The starting design was a 122-residue nanobody set against a largely helical face of S-adenosylmethionine decarboxylase proenzyme from Pseudonocardia.

Target sequence: MHVLADVTDVADPACFDPAFLVDAFHDALREAGTTVRRTLVEEFTPHGTSVMVVLAESHASLHTWPERRTMLIDAFTCGPVSPLPVVEKFAAKLGDCRVEVTRVDRGSGGPEH

Starting nanobody: QVQLVETGGGLVQPGGSLRLSCTASGFTVSDAGGYWVRQAPGKGLEWLSGISVEEDYESYARSVKGRFTISRDNAKNTLYLQMNSLQPDDTAVYFCVKRDPSGGPGTRSDYWGQGTQVTVSS

This is the structural model for those sequences.
């Protein structure tokens, strides 16, 4: 399952601190039952941060637009672990915000033949 | 029980330097990220700098980037803020804050120290 989340109206500007984002996203991933293998962090000029995470058999990413009080999340898991709790757990660490989730089934044409 | 104690504040002349320390007890600094905020007289809280547990990623507010440096020493269970080129506008109470790594659903439980006063004056 692939989950896309639009987090908007993030009230607390401290939530856009890249160090906070790295730890909060990792905590959400761990609490959802995923295993982090590697993380890349990139800060953009003039604003914005990307956190890209390789999971054991999946990935997750977080992209921010501080000037728009917006964060974009994608989380993909291939096994029985649902990516939905990642979004819930992460959003809970932000305080006041709005969350809109889209679920996408992947590999529907993929069985064997 | 978690406790954070800030030290290293005081009076300094413009252009001077101070090093703030924040020592934790009841948990280790290596178990959660930490950050520094300040509150100037009559003003709101201003986030200054953070350091993550994962990747030791350091971040800084624009107002202090290049002048302040965050670091940690896990053996001493301590966060630091090195403050250089201090100016009167840096006068404030400085707090260290540690994120609760066990945060429950809907909870933003951060631990705060009592604060240490920094005064920059001629």
């Amino acid at each position: 399952m692939h989950v896309l989340a639009d987090v908007t109206d993030v009230a607390d500007p401290a939530c856009f601190d890249p160090a906070f984002l790295v730890d909060a996203f990792h905590d959400a991933l761990r609490e959802a039952g995923t295993t982090v293998r590697r993380t890349l962090v990139e800060e953009f000029t003039p604003h914005g941060t990307s956190v890209m995470v390789v999971l054991a058999e999946s990935h997750a990413s977080l992209h921010t637009w501080p000037e728009r009080r917006t964060m974009l999340i994608d989380a993909f898991t291939c096994g029985p672990v649902s990516p939905l709790p990642v979004v819930e757990k992460f959003a809970a660490k932000l305080g006041d915000c709005r969350v809109e989730v889209t679920r996408v089934d992947r590999g529907s044409g993929g069985p064997e033949h | 029980q978690v406790q954070l104690v800030e030290t290293g504040g005081g009076l300094v002349q413009p252009g001077g330097s101070l090093r703030l320390s924040c020592t934790a007890s009841g948990f280790t600094v290596s178990d959660a990220g930490g950050y520094w905020v300040r509150q100037a007289p009559g003003k709101g809280l201003e986030w200054l700098s953070g350091i993550s547990v994962e990747e030791d990623y350091e971040s800084y507010a624009r107002s202090v980037k290049g002048r302040f440096t965050i670091s940690r020493d896990n053996a001493k269970n301590t966060l630091y803020l090195q403050m250089n080129s201090l100016q009167p506008d840096d006068t404030a109470v400085y707090f260290c804050v540690k994120r609760d790594p066990s945060g429950g659903p809907g909870t933003r439980s951060d631990y705060w120290g009592q604060g240490t006063q920094v005064t920059v004056s001629s």

Every structure here was modeled, and every verdict on binding is a prediction drawn from the modeled interface rather than a measurement. Residues are numbered sequentially along each chain, not by an antibody scheme.

The nanobody's CDR2 loop lay across the target helix bearing Pro18, Ala19, Val22, Asp23 and His26, and reached over to Thr39, Val41 and Glu43 on a neighboring strand. From the framework, Trp47 hydrogen-bonded to the target's Asp17, and Arg62 to its His47. In CDR3, Arg99 and Arg108 formed salt bridges with the target's Asp27 and Asp12, respectively.

The first variant, S59I in CDR2, ranked worse than the start. Ser59 had hydrogen-bonded to the target's Asp17 while resting against Pro18. Isoleucine has no hydroxyl to make that bond and would put a branched hydrocarbon beside a carboxylate. That is a plausible cost, though the variant could not be placed on the target reliably enough to confirm it.

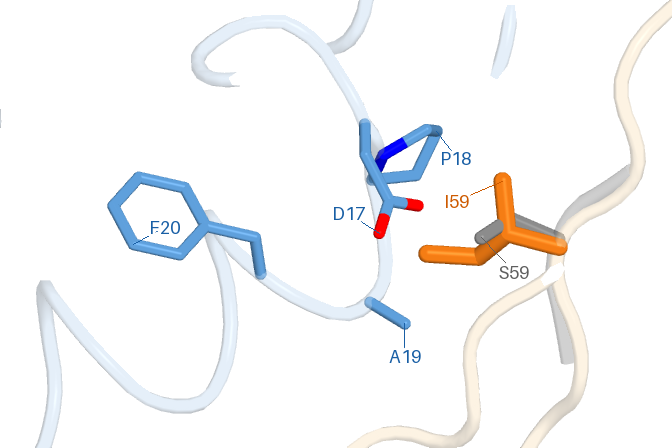
S59I laid onto the earlier design's pose, with the old side chain in gray, the new one in orange, and the target's Asp17, Pro18, Ala19 and Phe20 in blue. In every panel, a dashed line is a polar contact in that particular model; the text counts only contacts that most of the models share.

G103Q, in CDR3, left predicted affinity about the same. The glycine had only grazed the target's Glu31 and Lys93, and the glutamine found no lasting partner, so the longer side chain seemed to have room but little to do. Elsewhere, the nanobody's Arg62 lost its hydrogen bond to target His47. The swap was not kept.

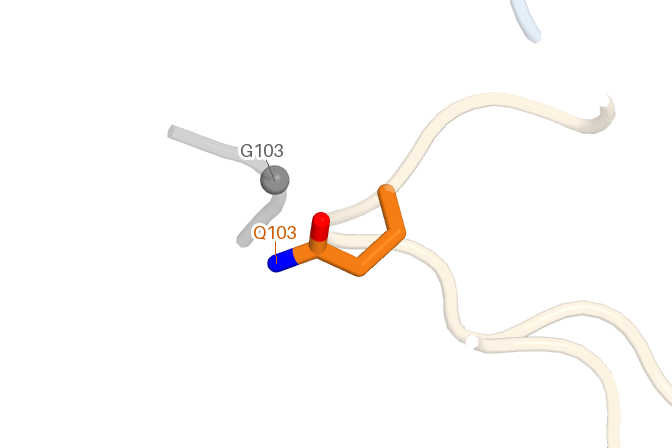
G103Q, with no target residue near enough to be drawn.

Back in CDR2, S52I was predicted to be damaging. Ser52 had nestled against Ala19 and Val22 on the target helix, and with isoleucine there the model gave no dependable pose. Those nonpolar neighbors might seem to invite a greasier side chain, but matching chemistry helps only if the extra atoms fit, and here they probably did not.

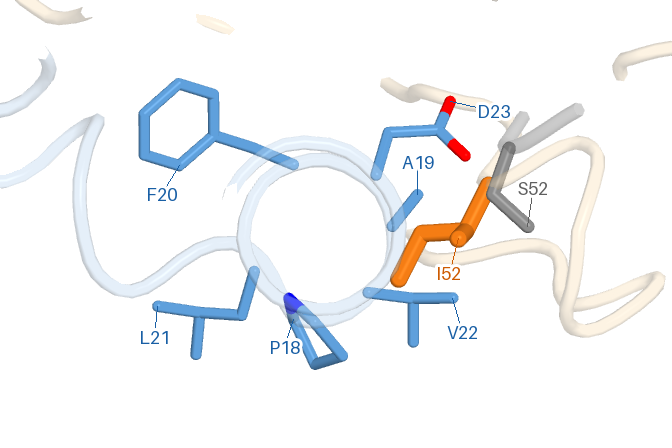
S52I overlaid on the earlier pose, beside target residues Pro18 through Asp23.

Predicted affinity also decreased with V53D, one position along. The backbone of Val53 had hydrogen-bonded to the target's Asp23, and the variant's placement was uncertain. A backbone bond can in principle survive a side-chain swap, but this one would hold the new aspartate near another negative charge, making repulsion a reasonable explanation.

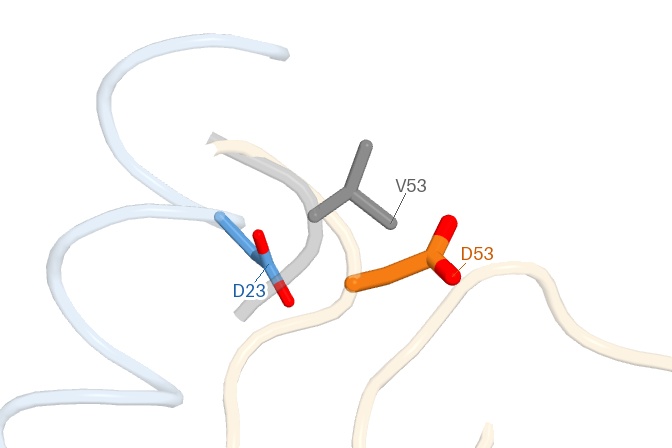
V53D, shown with the target's Asp23.

The next variant combined I51E and S59G, both in CDR2, and ranked worse. Ile51 had made only glancing contact with the target's Ala19 and Asp23, while Ser59 had supplied its hydrogen bond to Asp17. Glycine, like isoleucine before it, removes that hydroxyl, and glutamate adds an acid near an already acidic surface. With two changes and no trustworthy pose, the blame could not be divided.

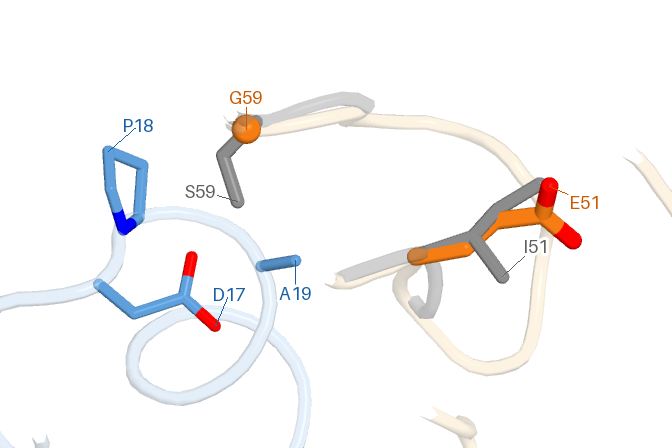
S59G and I51E laid onto the earlier pose, with the target's Asp17, Pro18 and Ala19.

Pairing S52V in CDR2 with P101Y in CDR3 decreased predicted affinity, leaving the start as the best design so far. No convincing complex emerged. Valine may have crowded the target's Ala19 and Val22, as suspected for isoleucine. However, Pro101 had only brushed the target's Asp27 and Glu31, and trading its rigid ring for a bulky tyrosine could also have reshaped the loop.

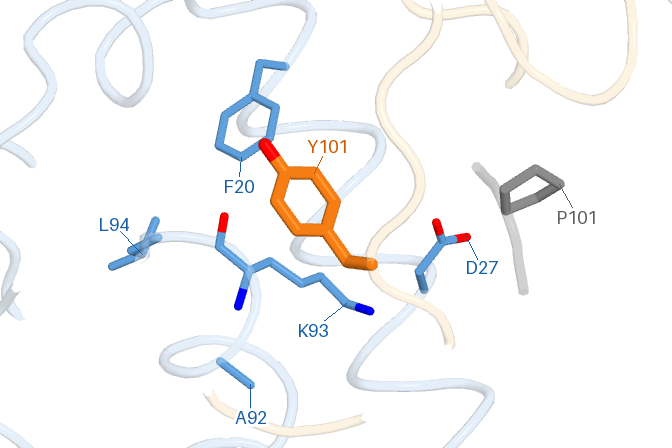
P101Y overlaid on the earlier pose, near the target's Phe20, Asp27 and Ala92 through Leu94.

With E55L in CDR2, predicted affinity increased greatly. Glu55 had leaned on the target's Thr39, and leucine did the same. Nearby, the nanobody's Tyr57 gained contact with target Val22, while its Glu54 and Arg62 lost their hydrogen bonds to His26 and His47. The target's Val22, Val41 and the methyl group of Thr39 offer a mostly nonpolar surface, which likely suited leucine better than a carboxylate that is costly to pull out of water. This variant became the best design so far.

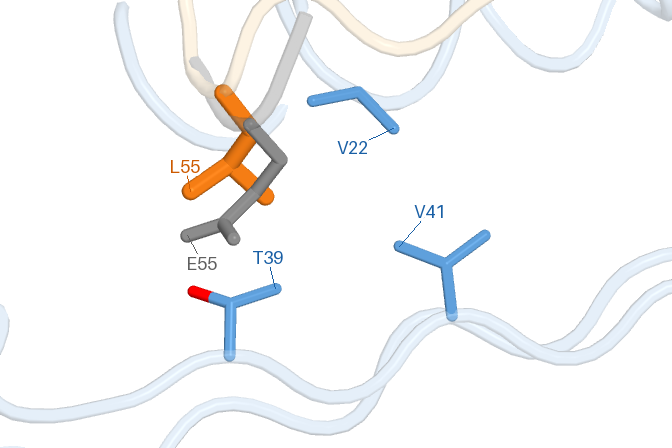
E55L, shown with the target's Val22, Thr39 and Val41.

On that new background, S52E ranked far worse. The serine's close fit against the target's Ala19 and Val22 gave way to a complex the model could not settle. Glutamate is both longer and charged, so it may have combined crowding with repulsion from the target's nearby Asp23.

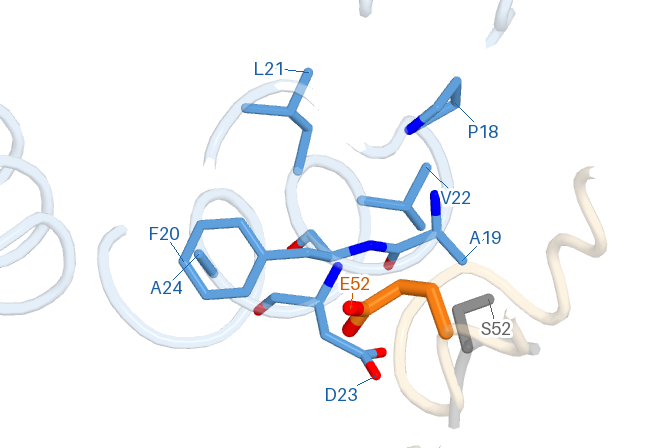
S52E laid onto the earlier pose, alongside target residues Pro18 through Ala24.

G33Y in CDR1 together with L55F in CDR2 was predicted to be severely damaging. Where Gly33 had scarcely reached the target's Asp23, tyrosine hydrogen-bonded to Asp17 and pressed against Ala19 and Phe20. At position 55, phenylalanine met the target's Val22 and His26 instead of Thr39. Meanwhile the nanobody's Ser52, Glu54 and Tyr57 all lost their packing against Val22. One or both rings may have wedged CDR2 out of its seat, a reminder that new contacts can come at the expense of existing ones.

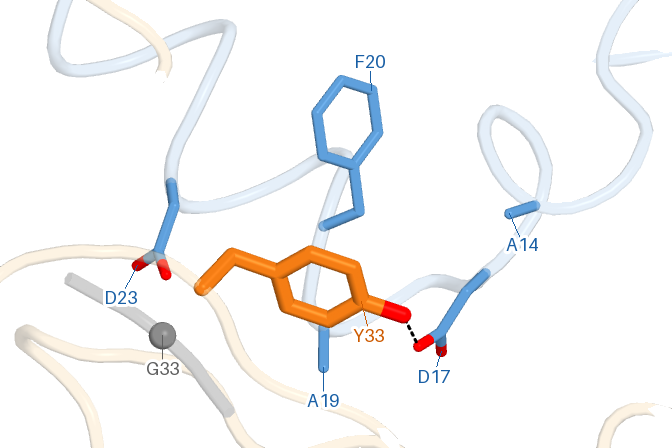
G33Y among the target's Ala14, Asp17, Ala19, Phe20 and Asp23.

Y57V, in CDR2, sharply decreased predicted affinity. Tyr57 had spanned the target's helix and strand, lying against Pro18, Val22, Val41 and Glu43 and hydrogen-bonding to the last of these. Valine reached only the helix, at Pro18, Ala19 and Val22, and the nanobody's Ser59 slipped off Pro18. In CDR3, Arg99 gained a salt bridge to target Asp27 and Pro101 a backbone hydrogen bond to Lys93, but these apparently could not make up for the tyrosine's reach.

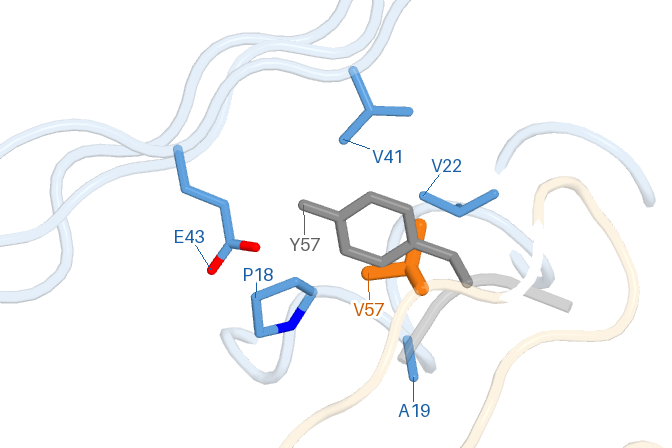
Y57V, with the target's Pro18, Ala19, Val22, Val41 and Glu43.

A variant carrying T28A in CDR1 and P105S in CDR3 ranked better. Position 28 had no consistent contact with the target before or after, and position 105 went from none to a faint touch on the target's Asp12 and Gly95. Those contacts do not explain the gain. Removing the proline may have let CDR3 relax, but neither swap was tested alone. Both joined E55L in the best design so far.

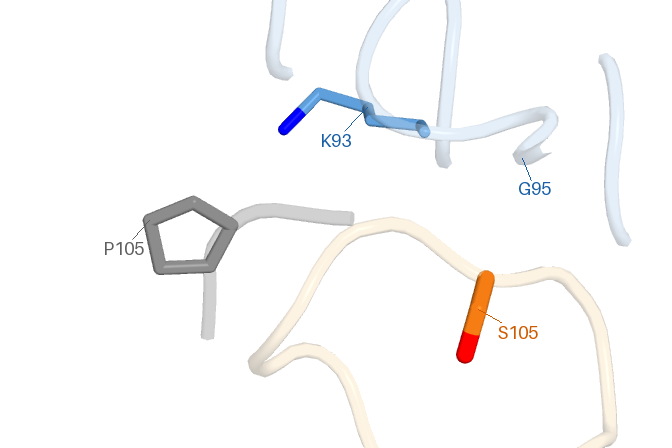
P105S, with the old binder laid onto the new pose near the target's Lys93 and Gly95.

Next came L55D in CDR2, and predicted affinity decreased steeply. Leucine had sat against the target's Thr39, whereas aspartate hardly reached Thr39 or His26. The nanobody's neighboring Glu54 also came away from target Val22 and ended up near the like charge of Asp27. Both acids had now ranked well below leucine here, supporting the idea that this patch favors a nonpolar side chain.

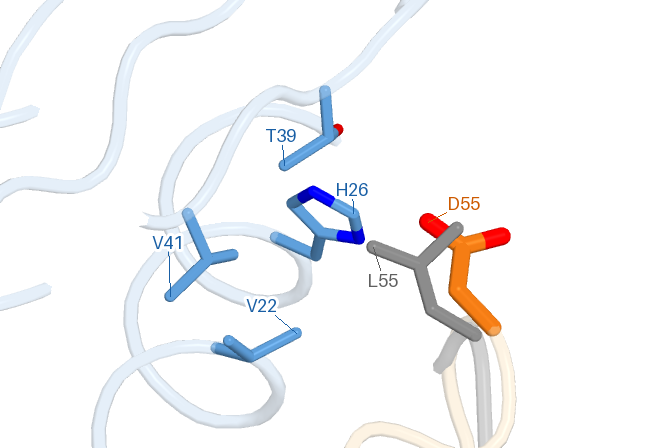
L55D, with the target's Val22, His26, Thr39 and Val41.

S52W in CDR2 plus S105R in CDR3 ranked far worse, and the model found no reliable way to seat the variant. Ser105 had been only lightly in touch with the target's Asp12 and Gly95, and the effect of arginine there could not be separated out. Still, it is hard to picture tryptophan fitting where Ser52 met the target's Ala19 and Val22, given how smaller replacements had fared.

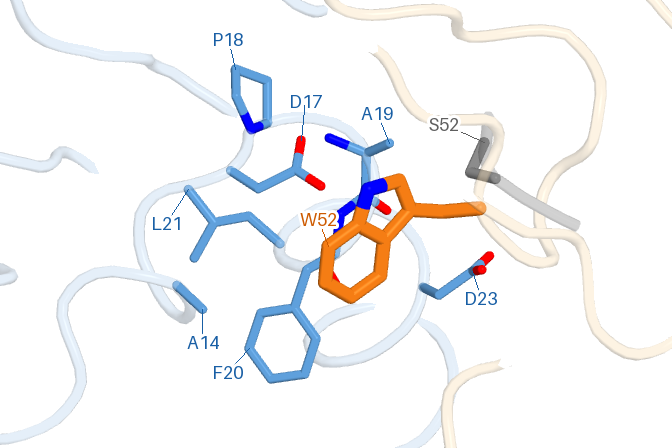
S52W overlaid on the earlier pose, among target residues including Asp17, Pro18, Ala19, Phe20 and Asp23.

Combining Y57N in CDR2 with G104H in CDR3 was predicted to be highly damaging. The binding arrangement was again uncertain. Asparagine can form hydrogen bonds, but it is probably too short to reach the target's Glu43 and has no ring to cover Pro18, Val22 and Val41. Gly104 had merely skimmed the target's Ala92, Lys93 and Gly95, though a histidine there may have contributed too.

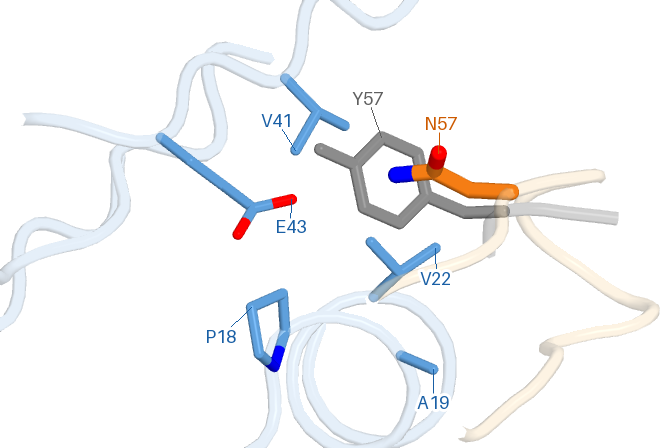
Y57N laid onto the earlier pose, with the target's Pro18, Ala19, Val22, Val41 and Glu43.

G104S, on its own in CDR3, was predicted to be tolerated, ranking about level with the best design so far. The glycine's marginal contacts with the target's Ala92, Lys93 and Gly95 disappeared, and serine made no stable ones in their place. They had seemingly counted for little, and the glycine stayed.

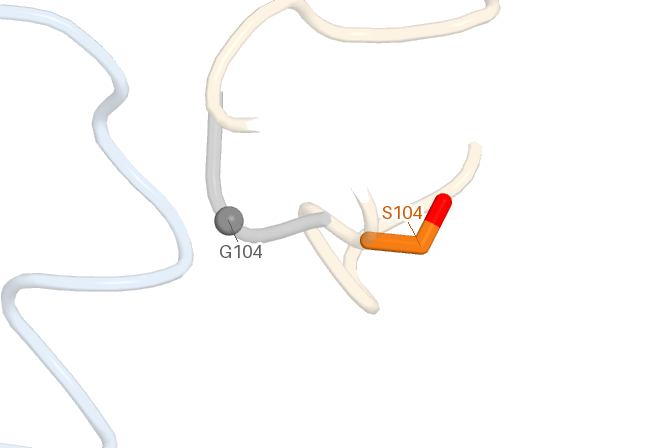
G104S, with the old binder laid onto the new pose and no target residue close enough to draw.

Further along CDR3, G106P was predicted to be advantageous and was kept. Gly106 had shared a backbone-to-backbone hydrogen bond with the target's Lys93. Proline instead tucked its ring against the target's Ala14, Cys15 and Phe20. Around it, the nanobody's Tyr35 gained packing against target Phe20, Trp47 against Ala14, and Arg99 against Asp23, although Arg99 gave up a salt bridge to Asp17. The ring likely suited this nonpolar patch, and its stiffness may also have steadied the loop.

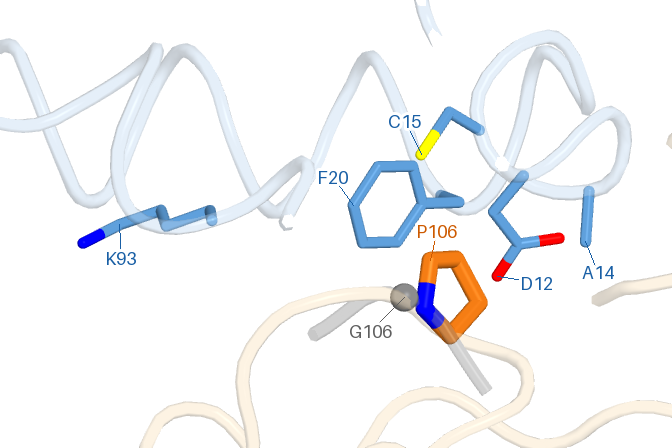
G106P, with the target's Asp12, Ala14, Cys15, Phe20 and Lys93.

That variant was the best overall. It carried T28A, E55L, P105S and G106P, ranked far better than the start, and had a confidently predicted interface.

Final nanobody: QVQLVETGGGLVQPGGSLRLSCTASGFAVSDAGGYWVRQAPGKGLEWLSGISVELDYESYARSVKGRFTISRDNAKNTLYLQMNSLQPDDTAVYFCVKRDPSGGSPTRSDYWGQGTQVTVSS

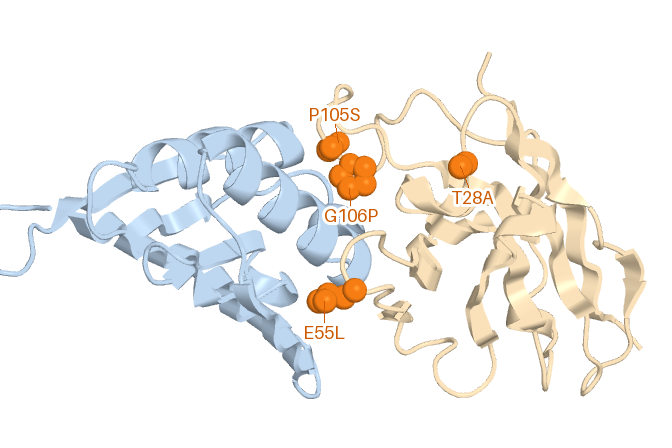
The whole final complex, with the target in pale blue, the nanobody in pale orange and the side chains that differ from the start as orange spheres.

For this target, the predictions favored a closely fitted CDR2 at the heart of the interface. That meant a small serine at position 52 against the target's Ala19 and Val22, a nonpolar leucine at 55 on Thr39, a tyrosine at 57 stretching from Pro18 to Glu43, and a serine hydroxyl at 59 for Asp17. In CDR3, they favored proline at 106 against the target's Ala14, Cys15 and Phe20, while the single swaps at 103 and 104 made little difference.

Polar partners surrounded that core in the final model. The nanobody's Lys65, Arg99 and Arg108 paired with the target's Glu43, Asp27 and Asp96, respectively, and its Glu54 with Arg30. Its Ser105 and Thr107 hydrogen-bonded to target Asp12, and its backbone at 53 and 54 held Asp23. The predictions argued against enlarging position 52, putting acids at 52, 53 or 55, shortening Tyr57, removing the hydroxyl at 59, or adding aromatic rings at 33 and 55 together.